The target was a MarR-type helix-turn-helix protein from Bacillota, a member of a family known for regulating transcription. Its site was largely helical, with hydrophobic patches set among charged and polar side chains.

Target sequence: MHYLETGQYTYLAGEINALYHEVAVKMGISDSVQNILYVLCEKGGQCLQSEISKLTGISRQTINSAIRKLEKEEIVYLEQGKGRNTILCLTEKGKKFSAEKIMPLHEIENKIWNEWTAEEQQQYLTLTKKYRDGLKKYLEAML

Starting antibody Fv: VH: EVQLVESGGGLVQPGGSLRLSCAASEFTFSNYWMSWVRQAPGKGLEWVSVIGFKGFTLYADSVKGRFTISRDNSKNTLYLQMNSLRAEDTGVYYCARIDYASFGYWGQGTLVTVSS VL: DIQMTQSPSSLSASVGDRVTITCQASQDIFISLNWYQQKPGKAPKLLIFDISNLFTGVPSRFSASGSGTDFTFTISSLQPEDIATYYCHQSYSLPWTFGQGTRLEIK

In silico complex, binder last:
Amino acid sequence: MHYLETGQYTYLAGEINALYHEVAVKMGISDSVQNILYVLCEKGGQCLQSEISKLTGISRQTINSAIRKLEKEEIVYLEQGKGRNTILCLTEKGKKFSAEKIMPLHEIENKIWNEWTAEEQQQYLTLTKKYRDGLKKYLEAML
Amino acid sequence: EVQLVESGGGLVQPGGSLRLSCAASEFTFSNYWMSWVRQAPGKGLEWVSVIGFKGFTLYADSVKGRFTISRDNSKNTLYLQMNSLRAEDTGVYYCARIDYASFGYWGQGTLVTVSS
Amino acid sequence: DIQMTQSPSSLSASVGDRVTITCQASQDIFISLNWYQQKPGKAPKLLIFDISNLFTGVPSRFSASGSGTDFTFTISSLQPEDIATYYCHQSYSLPWTFGQGTRLEIK
Repeated sequence: MHYLETGQYTYLAGEINALYHEVAVKMGISDSVQNILYVLCEKGGQCLQSEISKLTGISRQTINSAIRKLEKEEIVYLEQGKGRNTILCLTEKGKKFSAEKIMPLHEIENKIWNEWTAEEQQQYLTLTKKYRDGLKKYLEAML
Repeated sequence: EVQLVESGGGLVQPGGSLRLSCAASEFTFSNYWMSWVRQAPGKGLEWVSVIGFKGFTLYADSVKGRFTISRDNSKNTLYLQMNSLRAEDTGVYYCARIDYASFGYWGQGTLVTVSS
Repeated sequence: DIQMTQSPSSLSASVGDRVTITCQASQDIFISLNWYQQKPGKAPKLLIFDISNLFTGVPSRFSASGSGTDFTFTISSLQPEDIATYYCHQSYSLPWTFGQGTRLEIK
């Protein structure tokens, strides 16, 4: 039944998020901090603040609160970009902290990924993009 | 089997520069953190630098500001640019892949000698 | 920086002997303790990660244990091919650091 199949995807997505939350708890950081540090590592240690919410899928309010905490802890600092753009940057302390918190997570993800065939990897990305694009299309039509 | 092959070592005078390369094969290079580890003749192992799979970098204090780790994922190659070389930089330089927050696979190393 | 101290610095034993090497960290490193073997003229090889887990292809005569700051590496029955220098390594905090090494020889 089509509703059952869609529900299974929703439950799996929720279980994956819960597992990422368990990693964050074990690392002693919030989910938001985990996601921000993940993006910063992916971007080589800095990222436009405006892009953080887009890349993480977390609200701007929650991102701003996490950034203030990280700034107070001297993990990050803000630089003025062009115009009114603000760049979120890791400090040297922040780079060390991020490597310690994110490298183990990257290793887990890569282990999972490397157990799949090249076809499975390609198919997973293709279908995930197709689902995202479908949501975007039909959400726009509804609103 | 994972393969890592270093090259670019040699004899250089103090203050000189060298660029090391590490050619990677038999695994998806772009999905792994990579590191350089060195060993002075007759001595122990010393971590030098680590790079995330998208270019996030960290350095040991002894090389910070003089060495630059980089990678080209399209060529499956890790690099170490070494500037302002000192006698204490002499040693065998190993390329390593990070597995379980450890150095899971190592190249055979390339010798760097800094001597007048 | 976390200092790693190995004991003994060198060791001589007979084939079939049980060999034990210790490693002490200058602070708590939790489970982030790894062991490497380096044969003369060769690159190191990872033997054990996260205190006690054998890496791929490592013989079962190798084992390790410990917690906190005190760690032990054991070869249950020494073989001729086990001649090497053994290193402990902490991966808890950057900079990652190694013990000074233990050179193992056959009598």

All structures and binding effects described here were computed, not measured. Numbering runs sequentially along each chain. Antibody residues are marked HC (heavy chain) or LC (light chain), and unmarked residues belong to the target. Each candidate was compared with its parent, the best design up to that point.

The first candidate was HC G55L + HC F56E + LC W96A. In CDR-H2, HC Gly55 had grazed Gly44, and HC Phe56 had lain against Cys41, Gly44, Leu90, Lys95 and Ala99. LC Trp96, in CDR-L3, had covered Met103. The variant showed greatly reduced predicted binding and no reliable pose. Removing aromatic surfaces and placing a carboxylate on a mostly nonpolar patch may both have contributed.

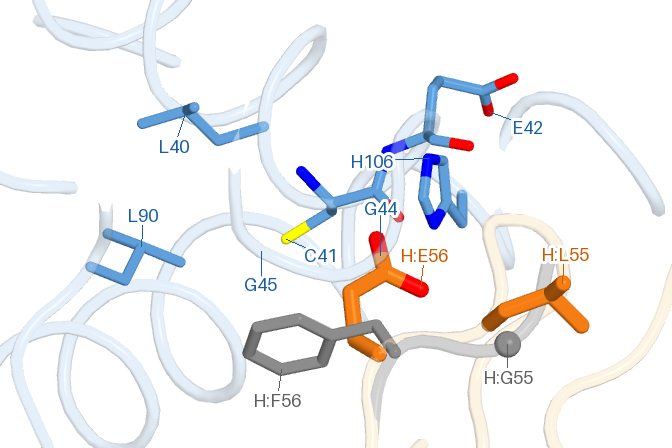
HC G55L + HC F56E laid onto the parent's pose near Cys41, Gly44 and Leu90, with old side chains gray, new ones orange and target residues blue. The close-ups each come from a single predicted structure, whose polar contacts are dashed; the discussion ignores those that don't recur across predictions.

HC A101H + LC W96F altered a CDR-H3 residue whose backbone hydrogen-bonded to Glu107, along with the tryptophan on Met103. The prediction was reduced binding. The pose was uncertain, so crowding by the histidine could not be told apart from poorer coverage by the smaller ring.

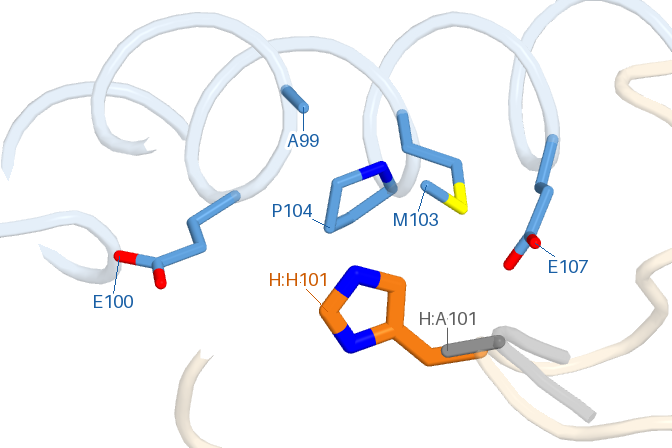
HC A101H near Met103, Pro104 and Glu107.

HC F56I replaced the ring on the Cys41 and Leu90 patch with a branched aliphatic group. Owing to this mutation, the modelled complex weakened sharply. No dependable placement emerged, suggesting that hydrophobicity alone could not stand in for the ring in this parent.

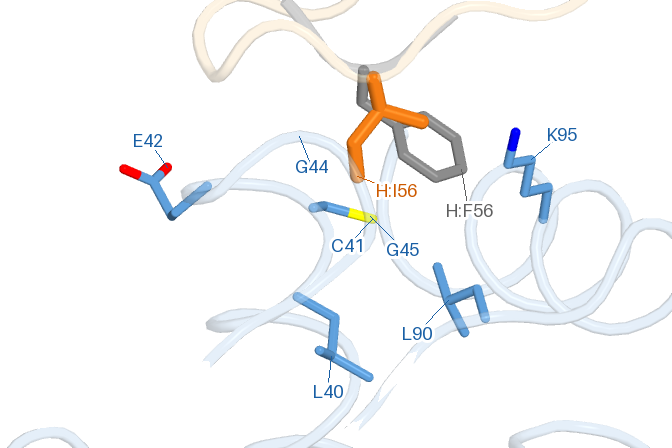
HC F56I laid onto the parent's pose near Cys41, Leu90 and Lys95.

HC F56R + LC Y92H changed the same phenylalanine and a CDR-L3 tyrosine that only brushed Glu100. With this pair, the predicted complex seemed far more loosely bound. Its geometry was unresolved, although arginine would plausibly be ill suited to a nonpolar patch bordered by Lys95.

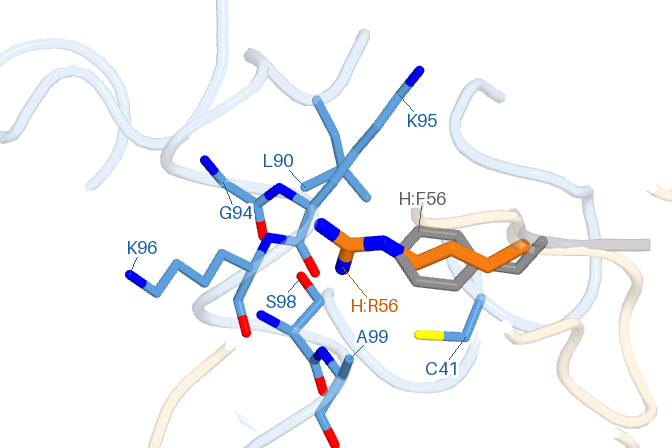
HC F56R laid onto the parent's pose near Cys41, Lys95 and Ala99.

HC Y32K exchanged a CDR-H1 tyrosine that hydrogen-bonded to Asn114. The mutation rendered the antibody less sticky in the prediction. The model settled on no clear pose, and a flexible lysine may have been a poor substitute for a rigidly held polar group.

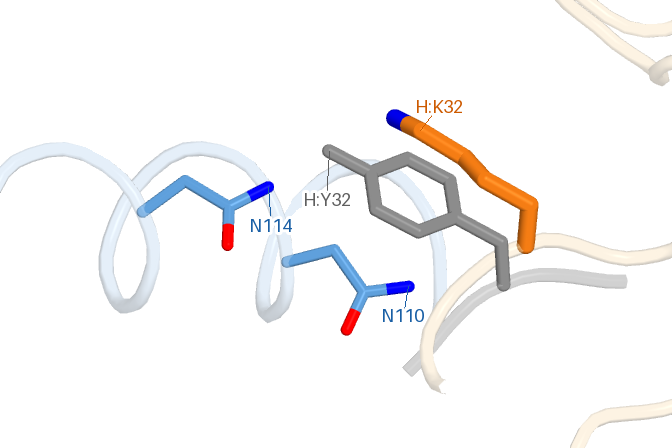
HC Y32K near Asn110 and Asn114.

In HC F53N + HC Y100W, the original CDR-H2 phenylalanine had rested on His106. The CDR-H3 tyrosine had hydrogen-bonded to Lys111 and, through its backbone, to Glu107. This candidate was expected to fall far short of the parent in binding. With no trustworthy pose, either lost packing on His106 or the bulkier indole could have been responsible.

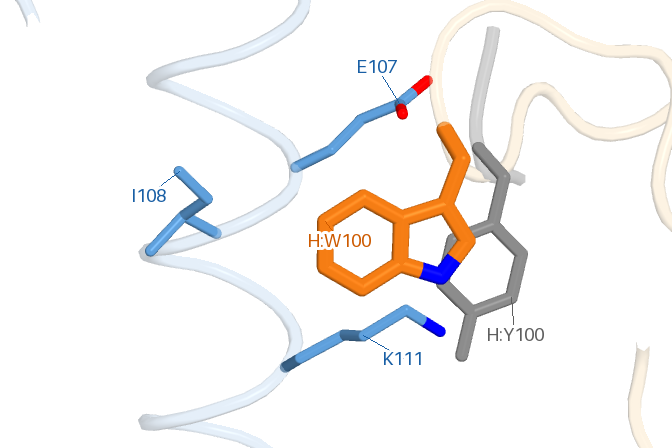
HC Y100W near Glu107, Ile108 and Lys111.

LC L94F enlarged a CDR-L3 leucine that lay against Lys96 and made backbone hydrogen bonds to Lys96 and Glu100. The variant showed improved predicted binding and became the parent. The phenylalanine kept the Lys96 packing and the Glu100 bond, and also reached Ala99 and Met103. Its ring probably covered nonpolar helix surface that leucine had left exposed.

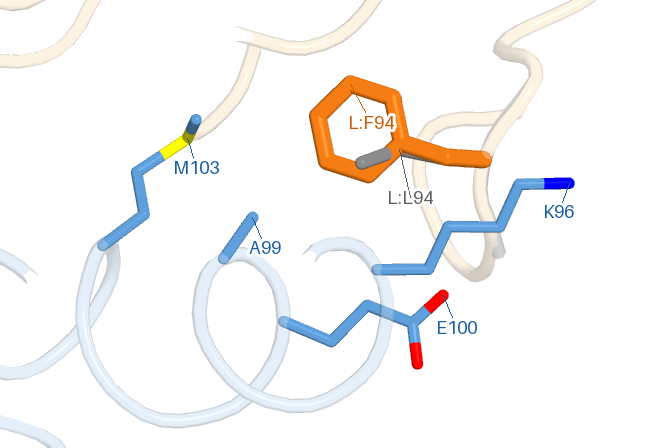
LC L94F near Lys96, Ala99, Glu100 and Met103.

HC K54F + HC L58Y + LC F94L removed that ring and changed two CDR-H2 residues. HC Lys54 had just grazed Glu42, while HC Leu58 had packed against Lys95 and Lys96. The prediction was a large loss of binding, with no reliable pose. The reversion presumably gave back the earlier gain, and the new aromatics may have added crowding.

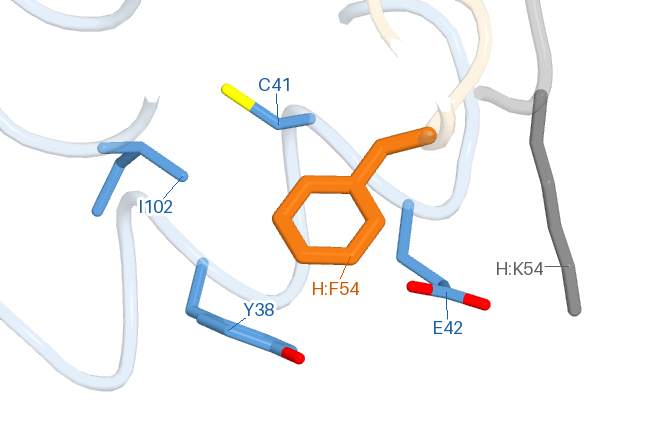
HC K54F laid onto the parent's pose near Tyr38, Cys41 and Glu42.

HC F56I was then made in the parent carrying LC Phe94, where HC Phe56 touched Cys41, Leu90, Lys95, Ser98 and Ala99. Owing to the exchange, the modelled complex weakened greatly. Isoleucine retained only Cys41, the antibody shifted, and the salt bridge from framework HC Lys64 to Glu92 was lost. This parent apparently relied on the ring to hold its position.

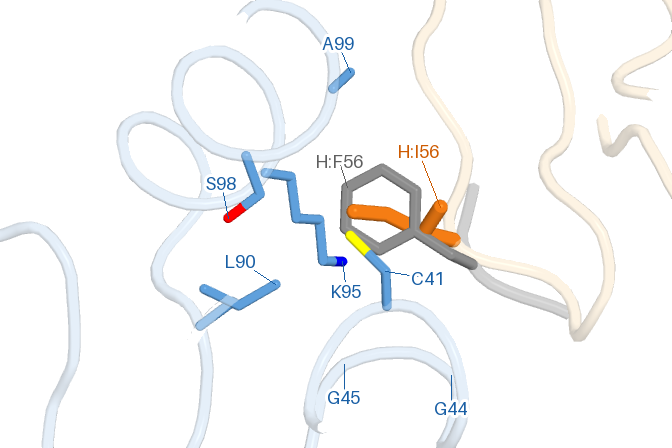
HC F56I near Cys41, Leu90, Lys95 and Ala99.

HC F53R + HC Y100V replaced the phenylalanine on His106 and the tyrosine that now packed on Lys111 while bonding through its backbone to Glu107. With these mutations, the predicted complex seemed more tightly bound, and both were carried forward. The arginine still lay on His106, but added hydrogen bonds to it and to Tyr38, plus a salt bridge to Glu42. The valine scarcely reached Glu107. A long cationic side chain suited this polar, acidic edge and was the likelier source of the gain, though it was not tested alone.

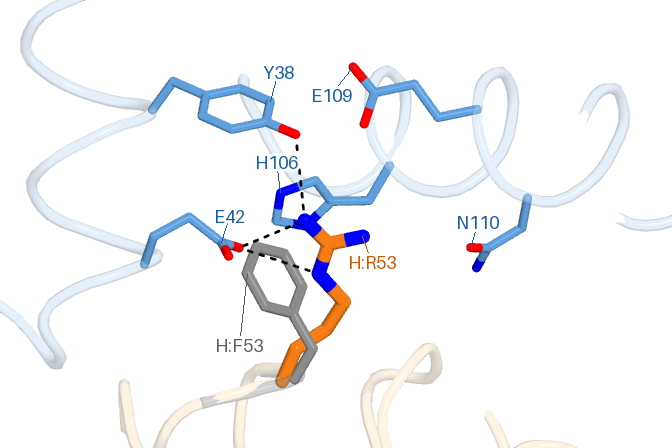
HC F53R near Tyr38, Glu42 and His106.

HC Y32N + LC Y92N + LC S93T changed the hydrogen-bond partner of Asn114 and two CDR-L3 residues then in marginal contact with Glu100. In the prediction, the antibody was about as sticky as before, and the parent was retained. HC Asn32 bonded to Asn110 instead, while the LC replacements remained peripheral. One polar contact seemed to have been traded for an equivalent one.

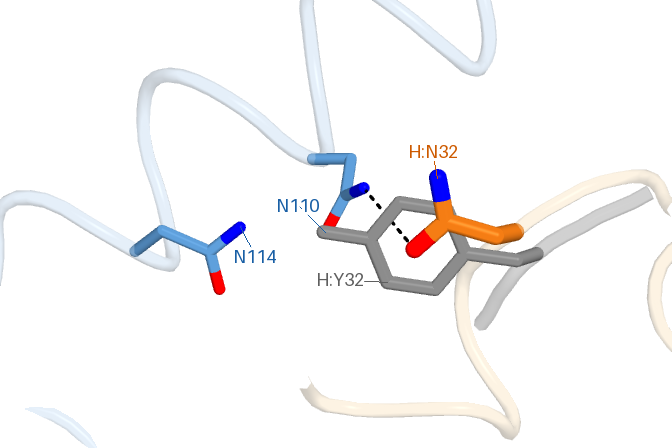
HC Y32N near Asn110 and Asn114.

HC N31S shortened a CDR-H1 residue whose backbone hydrogen-bonded to Asn110. The candidate was expected to bind less well than the parent. Serine preserved that bond, so the contacts did not explain the decline.

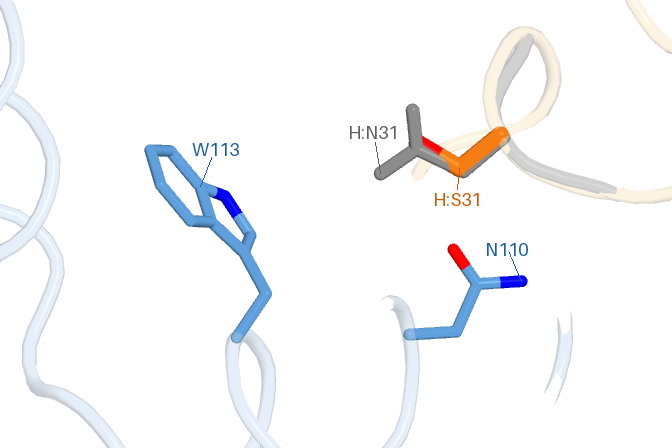
HC N31S near Asn110 and Trp113.

HC F56I was also made in the parent containing HC Arg53 and HC Val100. Here the ring touched Cys41, Gly44, Leu90, Lys95, Ser98 and Ala99. The variant showed improved predicted binding and became the new parent. Isoleucine packed on Cys41, Gly44 and Lys95, and LC Ser93 gained a hydrogen bond to Lys96. However, HC Arg53 lost its bond to Tyr38, and HC Lys64 its salt bridge to Glu92. These contacts did not readily account for a gain. Since the same mutation had been costly before, anchoring by the nearby arginine may have made the ring dispensable.

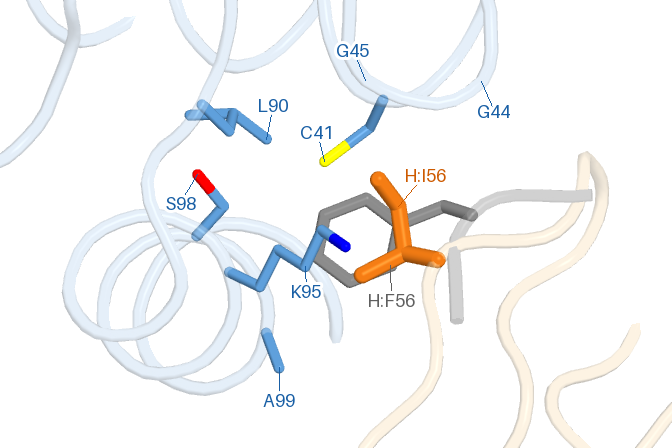
HC F56I near Cys41, Gly44 and Lys95.

HC V100Y + HC A101P + LC I31T restored tyrosine in place of the valine that grazed Glu107 and replaced the alanine whose backbone bonded to that glutamate. LC Ile31, in CDR-L1, had made no persistent contact. The prediction was enhanced binding, and all three mutations were kept. The tyrosine packed on Met103, Pro104 and Glu107, with a backbone hydrogen bond to Glu107, while neither HC Pro101 nor LC Thr31 steadily touched the target. Proline may have reshaped the loop to favor this new tyrosine placement, although the contributions were not separated. The gain came despite HC Asp99 approaching the like-charged Glu107.

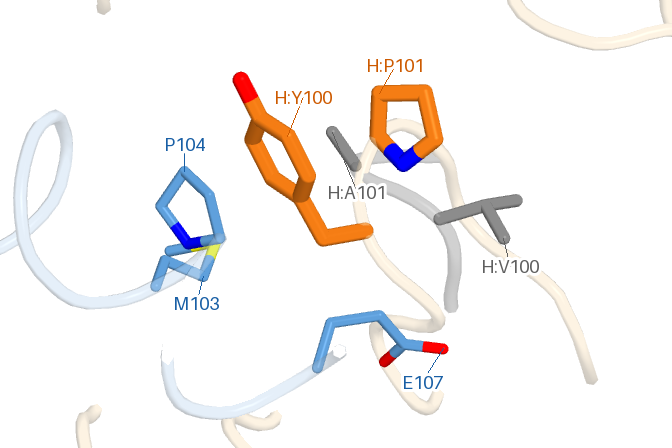
HC V100Y + HC A101P near Met103, Pro104 and Glu107.

That candidate was the best overall, with a confidently modelled interface and far stronger predicted binding than the starting antibody. Its net mutations were HC F53R + HC F56I + HC A101P + LC I31T + LC L94F.

Final antibody Fv: VH: EVQLVESGGGLVQPGGSLRLSCAASEFTFSNYWMSWVRQAPGKGLEWVSVIGRKGITLYADSVKGRFTISRDNSKNTLYLQMNSLRAEDTGVYYCARIDYPSFGYWGQGTLVTVSS VL: DIQMTQSPSSLSASVGDRVTITCQASQDIFTSLNWYQQKPGKAPKLLIFDISNLFTGVPSRFSASGSGTDFTFTISSLQPEDIATYYCHQSYSFPWTFGQGTRLEIK

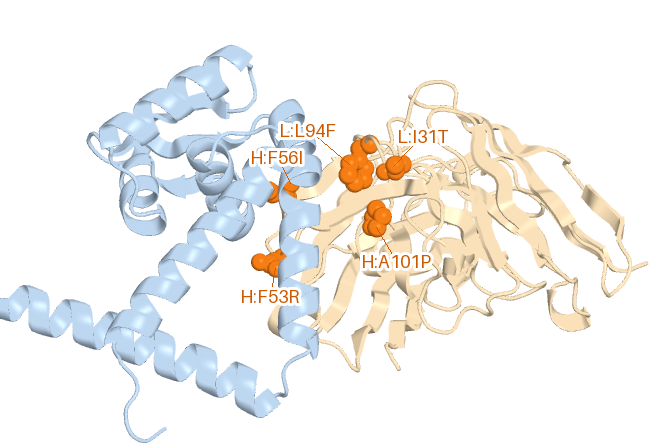
The final complex, with the target pale blue, the antibody pale orange and side chains differing from the start as orange spheres.

The predictions favored a hydrophobic, largely aromatic cover over Met103 and its neighbors, supplied by HC Trp33, HC Ile98, HC Tyr100, LC Phe94 and LC Trp96. The clearest single lesson there was phenylalanine over leucine at LC 94. The Cys41 and Leu90 patch favored a nonpolar residue at HC 56: phenylalanine in the earlier parents, and isoleucine only once HC F53R + HC Y100V was in place. Beside it, HC Leu58 lay along Lys95 and Lys96.

At the polar margins, the models favored arginine at HC 53 to span Glu42 and His106, asparagine over serine at HC 31, and a neutral hydrogen-bonding side chain at HC 32 facing Asn110 or Asn114. They argued against lysine at HC 32 and, less directly because other mutations were present, against charge at HC 56 or a smaller residue at LC 96. They also cautioned against assuming that a mutation's effect would carry over from one parent to another.